Nanobody mutations against an anti-sigma factor antagonist

Target, a Desulfovibrionaceae anti-sigma factor antagonist or one domain of it: MELIVTTTGPVTVLKIDGRLDSGSSKELEDKVMGVVTGGATKVVMDFGGVDYINSSGLRVLLMAFQHLKRGGGMLHLCDIKDYMREVFEISGYNELFPIFPDQAQAVAGFKG

Starting nanobody: EVQLVESGGGLVQAGDSLRLSCTASGRTISRANIAWFRQAPGKEREFVSVILVKFDIADYADSVRGRFSISADSAKNTVYLQMNSLKPEDTAVYYCAVITGILFLPDLDEDKATHWGQGTQVTVSS

Computed backbone of the complex, before any changes:
Amino acid sequence: MELIVTTTGPVTVLKIDGRLDSGSSKELEDKVMGVVTGGATKVVMDFGGVDYINSSGLRVLLMAFQHLKRGGGMLHLCDIKDYMREVFEISGYNELFPIFPDQAQAVAGFKG
Amino acid sequence: EVQLVESGGGLVQAGDSLRLSCTASGRTISRANIAWFRQAPGKEREFVSVILVKFDIADYADSVRGRFSISADSAKNTVYLQMNSLKPEDTAVYYCAVITGILFLPDLDEDKATHWGQGTQVTVSS
Repeated sequence: MELIVTTTGPVTVLKIDGRLDSGSSKELEDKVMGVVTGGATKVVMDFGGVDYINSSGLRVLLMAFQHLKRGGGMLHLCDIKDYMREVFEISGYNELFPIFPDQAQAVAGFKG
Repeated sequence: EVQLVESGGGLVQAGDSLRLSCTASGRTISRANIAWFRQAPGKEREFVSVILVKFDIADYADSVRGRFSISADSAKNTVYLQMNSLKPEDTAVYYCAVITGILFLPDLDEDKATHWGQGTQVTVSS
């Protein structure tokens, strides 16, 4: 798994490339928690490079959402492929997060 | 309406393996979320494992992680719980259930179950 962290103004963008299995989900968890505890409140996760997710990966998304929500922030997702979209629909996760076609729209989604 | 029937329970010794089956009728489970719960004598019912059948995405309670494995055979409309390295504390009535709502929360809420099986007894002697 490759993870690229960038910032666009007040927005932190996490681009994820590869599989979200038990090992790589731990890496994502550590990075997300570092970003959120460091003060980030507007986070975008780009799933364009994600072709597999297990329960560990889904738990990290839920944890990130809960921490951001408690801090008054929000998690936006983008670039969800058909596999991931159906996983989110069946697991109920599509009800938690605003989902956008790409990073630009996900970032713009924070601008009321 | 969906009906769930558990089978495969029995009396085994510590260290043995056992495989439970949960067969559904009345509705296919290919897009369902199926969970196993268990209730030991004098205790509250507790989560054991859950599977998103279509994608074979599974999760487990910490007490069984690494020992139990959940799987599905959509063609047989059946979910299995393979229980390895059984311990006396695994003794319980095991129930399968259809789960709705958001999955993989830290505490899977049994209130999200819409249908329950009748249960199958597993007894592990030392």

The target site is mostly helical, with one stretch around S55, L58, R59 and L62 and another from Y83 to L96. The binder's CDR1 and CDR2 meet target E86 and I90, CDR2 also reaches S55 and R59, and CDR3 lies across L58, L62 and S91 to L96. Numbering is sequential along each chain, not by an antibody scheme.

Every structure and binding outcome here is computed, not measured. Each trial mutates the current lead, initially the starting nanobody.

1. Do K to N at position 54, D to E at 59 and L to T at 103 together raise affinity? Result: No, predicted affinity falls sharply, with no reliable pose. Binder K54 had a salt bridge to target E86, which neutral asparagine cannot make. Binder D59 had paired with target R59, and binder L103 had rested on target S91.

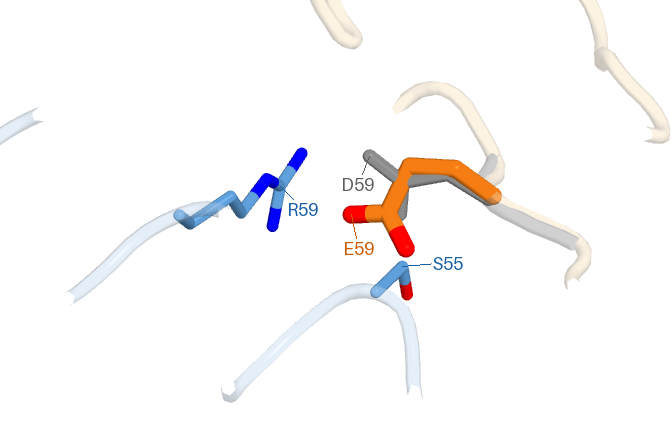
D to E at position 59, overlaid on the earlier pose near target S55 and R59, with the old side chain gray, the new orange and target residues blue. These views use one predicted model apiece and draw its polar contacts as dashes; the discussion ignores those that don't recur across predictions.

2. Do N to K at position 33 and I to M at 57 leave affinity unchanged? Result: No, predicted affinity increases, and this becomes the current lead. In CDR1, K33 keeps the hydrogen bond to target I90's backbone. In CDR2, flexible M57 trades target S55 and V87 for L58, perhaps a better hydrophobic fit, though neither mutation is tested alone.

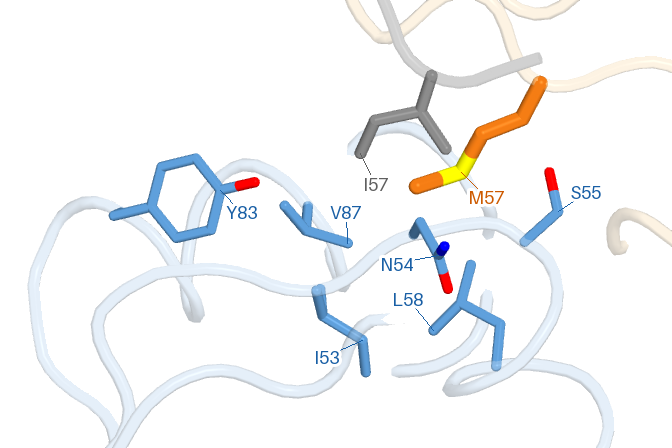
I to M at position 57, near target N54, S55, L58 and V87.

3. How does K to R at position 54, with F to Y at 55 and F to D at 104, compare with the current lead? Result: Far behind in predicted binding, with no dependable pose. The first two mutations are conservative. The third puts a charge where the binder's ring covered hydrophobic target L58, making it the likeliest cause.

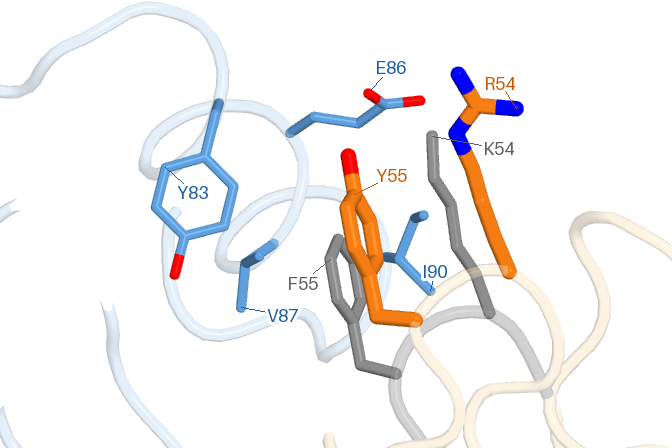
F to Y at position 55 and K to R at 54, near target Y83, E86, V87 and I90.

4. Which way does binding move with M to I at position 57 and I to F at 102? Result: Steeply downward in the prediction. Binder F102 keeps target G92 and L96 but loses Y93, and binder L103 loses its hydrogen bond to Y93. The ring may disturb CDR3, although I57 also shifts, from target N54 toward S55 and V87.

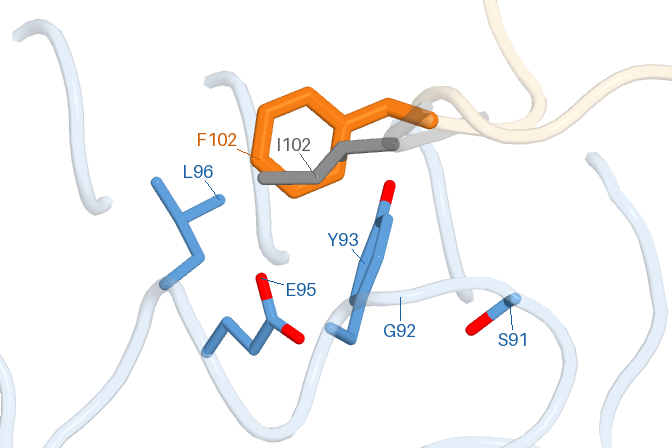
I to F at position 102, near target G92, Y93 and L96.

5. Do F to Y at position 55, G to W at 101 and I to P at 102 strengthen binding? Result: Yes, predicted affinity improves, and all three enter the current lead. Binder Y55 adds a hydrogen bond to target E86 and packing against I90. P102 keeps target G92 and L96 and may stiffen CDR3, while W101 only grazes target S91. The credit cannot be divided.

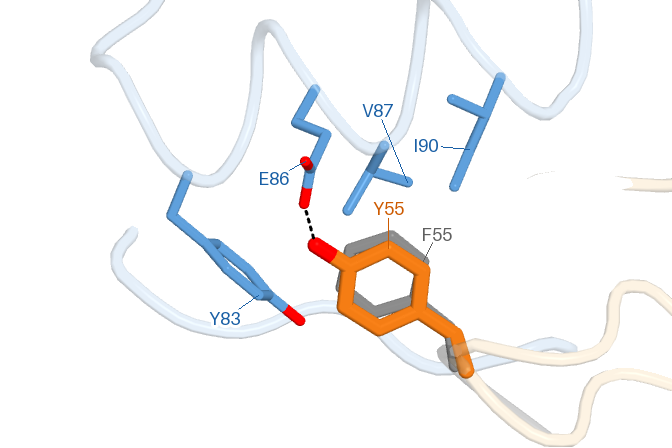
F to Y at position 55, near target Y83, E86, V87 and I90.

6. Is affinity preserved with Y to V at position 55 and F to W at 104? Result: No, modelled affinity drops heavily. The short valine loses target Y83, I90 and the E86 hydrogen bond. Binder W104, though larger than phenylalanine, no longer lies against target R59.

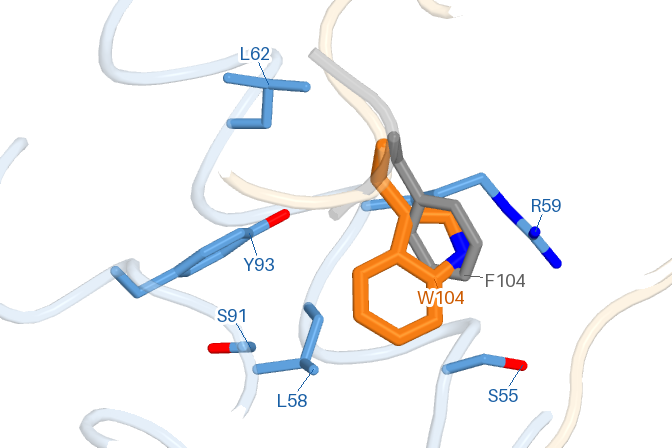
F to W at position 104, near target S55, L58 and R59.

7. Where does K to T at position 33, with Y to S at 55, stand against the current lead? Result: Far behind in predicted binding, and the pose is uncertain. Threonine may be too short to reach target I90's backbone, and serine offers a hydroxyl without the ring that covered target Y83, V87 and I90.

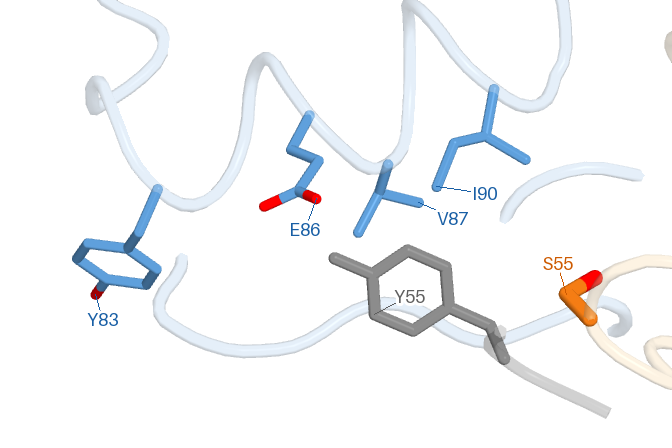
Y to S at position 55, near target Y83, E86, V87 and I90.

8. What direction does binding take with L to M at position 52, F to S at 104 and P to E at 106? Result: Sharply downward by prediction, with no trustworthy pose. Binder L52 had rested on target I90 and S91, while P106 only brushed target Q66. Losing the ring over target L58 is a plausible cause.

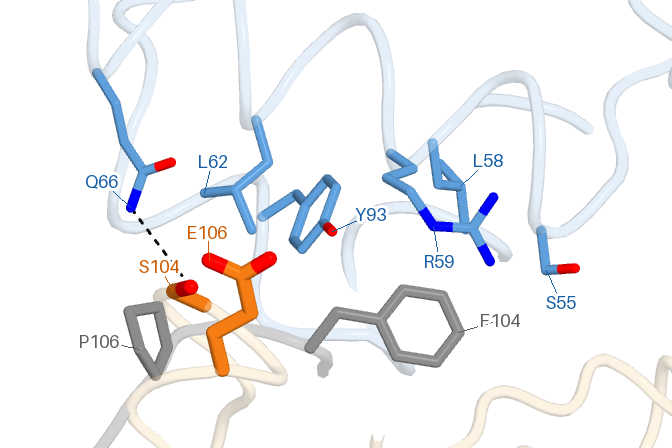
F to S at position 104 and P to E at 106, near target L58, R59, L62 and Q66.

9. Is there an affinity gain from Y to F at position 55, D to S at 59 and L to I at 103? Result: No, the predicted loss is large. Binder F55 keeps its packing but cannot hydrogen bond to target E86. Serine gives up the salt bridge to target R59. Binder I103 loses backbone hydrogen bonds to target S91 and Y93, perhaps because it branches so near the backbone.

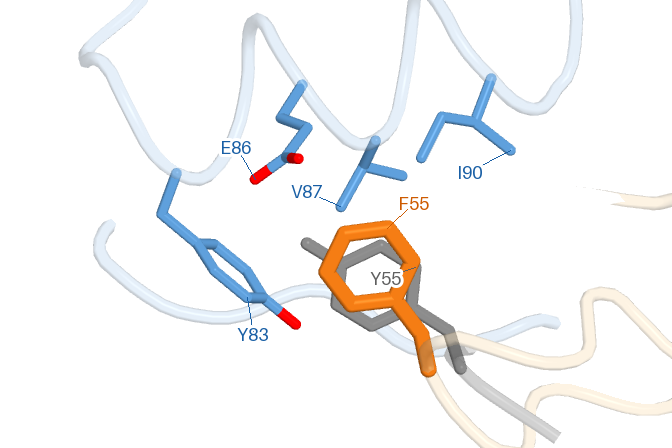
Y to F at position 55, near target Y83, E86, V87 and I90.

10. Does affinity stay intact with R to G at position 31, L to M at 52 and F to Y at 104? Result: No, computed affinity falls steeply, and no reliable pose emerges. Glycine removes the side chain that bridged target E86 and E89. The other mutations alter hydrophobic groups facing target I90 and L58 and may contribute.

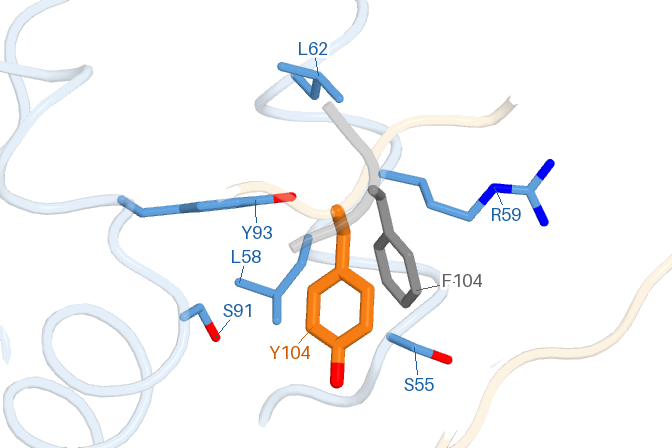
F to Y at position 104, near target S55, L58 and R59.

11. How does Y to F at position 55, with D to Q at 59 and W to Q at 101, stack up against the current lead? Result: Behind it in predicted binding. Binder F55 loses target I90 and the E86 hydrogen bond, and neutral Q59 only skims target R59, so lost polar pairings may be responsible. Binder Q101, like tryptophan, has little contact.

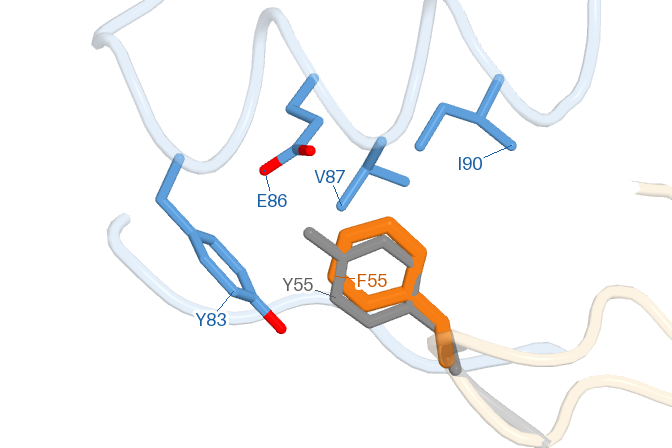
Y to F at position 55, near target Y83, E86, V87 and I90.

12. Where does binding go with Y to L at position 55 and L to I at 105? Result: Far downward in the model. Binder L55 keeps target V87 and I90 but loses Y83 and E86, suggesting that greasiness alone is insufficient. Binder I105 moves from target L62 to L96.

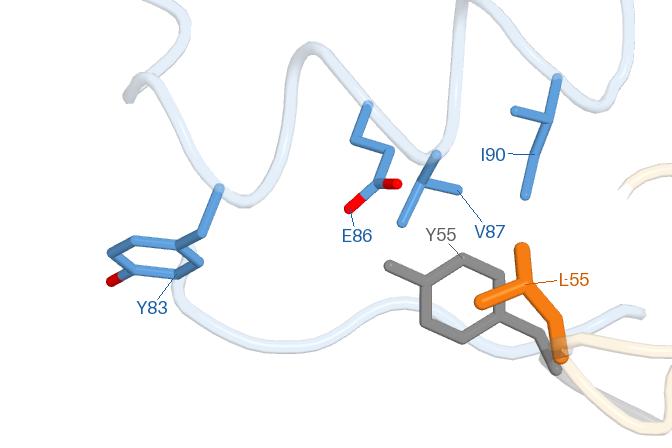
Y to L at position 55, near target Y83, E86, V87 and I90.

13. Do R to H at position 31 and D to V at 59 improve affinity? Result: No, predicted affinity is much lower, without a dependable pose. Both mutations remove salt-bridging side chains: mostly neutral histidine suits target E86 and E89 less well, and valine cannot pair with target R59.

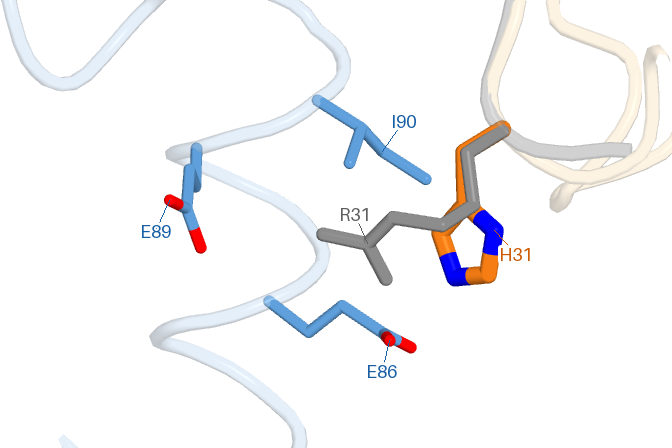
R to H at position 31, overlaid on the earlier pose near target E86, E89 and I90.

14. Does affinity hold with W to Y at position 101 and F to Y at 104? Result: No, expected affinity drops greatly, and the pose is uncertain. Binder W101 had little target contact, so suspicion falls on an added hydroxyl at 104, near target L58. An effect of position 101 on loop shape remains possible.

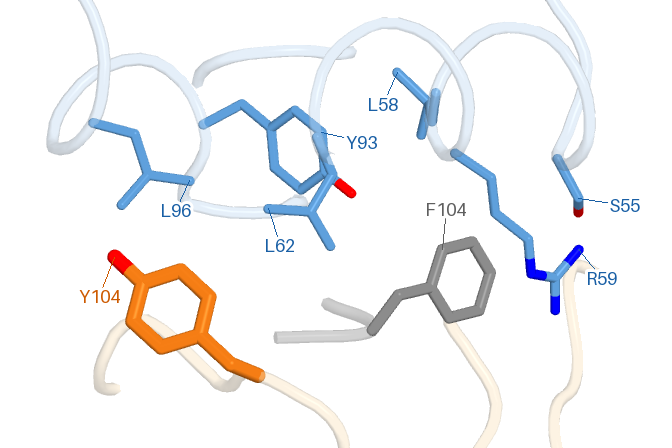
F to Y at position 104, overlaid on the earlier pose near target S55, L58 and R59.

15. How does Y to F at position 55, with P to F at 102, fare against the current lead? Result: Far behind it in predicted binding. The hydrogen bond to target E86 disappears. Binder F102 leaves target G92 and L96 for L58 and S91, taking over binder L103's backbone bond to S91, which suggests a displaced CDR3.

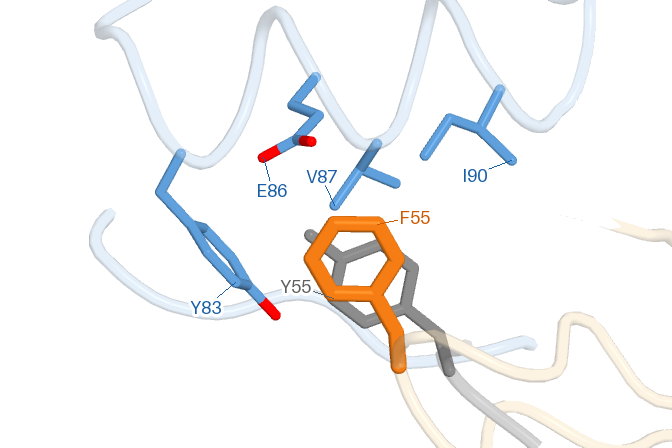
Y to F at position 55, near target Y83, E86, V87 and I90.

16. Which way is binding shifted by P to I at position 102 and F to L at 104? Result: Strongly downward in the prediction. Yet binder I102 adds target Y93, and L104 meets the same target residues as phenylalanine. Binder K33 loses its packing against target S91, but the contacts do not explain so large a drop.

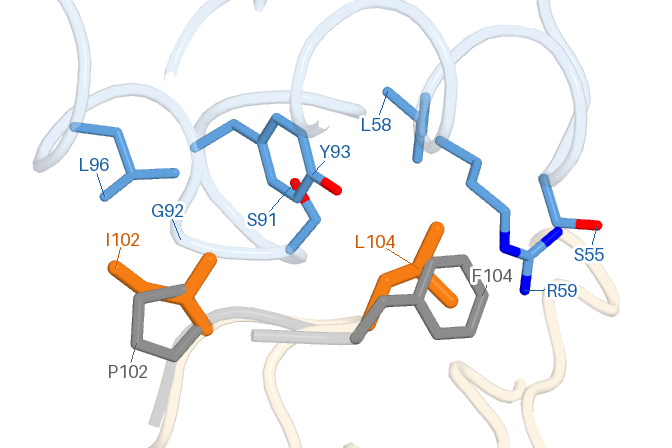
F to L at position 104 and P to I at 102, near target L58, R59, G92, Y93 and L96.

17. Do K to R at position 33, Y to N at 55 and W to F at 101 bring a gain in affinity? Result: No, predicted affinity falls markedly, with no reliable pose. Asparagine probably cannot replace the ring over target V87 and I90, and bulkier arginine may fit poorly beside target S91.

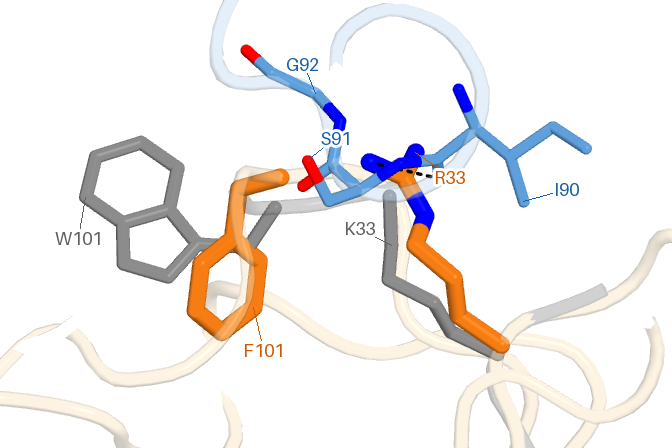
K to R at position 33 and W to F at 101, near target I90, S91 and G92.

The best design comes from trial 5 and carries K33, Y55, M57, W101 and P102. Its predicted binding is far better than the starting nanobody's, with moderate confidence in the modelled interface.

Final nanobody: EVQLVESGGGLVQAGDSLRLSCTASGRTISRAKIAWFRQAPGKEREFVSVILVKYDMADYADSVRGRFSISADSAKNTVYLQMNSLKPEDTAVYYCAVITWPLFLPDLDEDKATHWGQGTQVTVSS

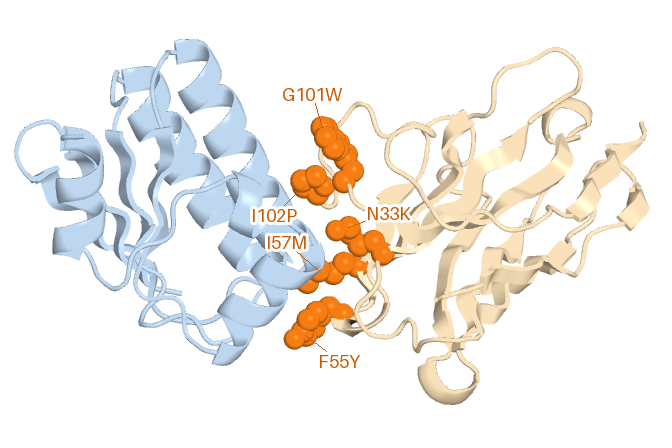
The final complex, with the target pale blue, the binder pale orange and side chains that differ from the start as orange spheres.

What does this target want from a binder? Because mutations always come in groups, each preference is an inference. The predictions favor an aromatic ring at binder position 55 over target Y83, V87 and I90, preferably tyrosine for its hydrogen bond to E86. Around it, they favor positive binder R31 and K54 facing the target's glutamates, L52 against target I90, and K33 reaching that residue's backbone. At the other helix, they favor flexible, hydrophobic binder M57 on target L58 and acidic binder D59 opposite target R59.

In CDR3, the predictions favor compact P102 by target G92 and L96, L103 with backbone bonds to target S91 and Y93, F104 over target L58, and L105 on target L62. Binder W101 accompanies these but has no clear contact role.

The predictions argue against small or non-aromatic residues at binder position 55, removing the charges at 31, 54 or 59, and phenylalanine at 102. They also discourage replacing F104, since every variant that does so fares far worse, even with another aromatic ring.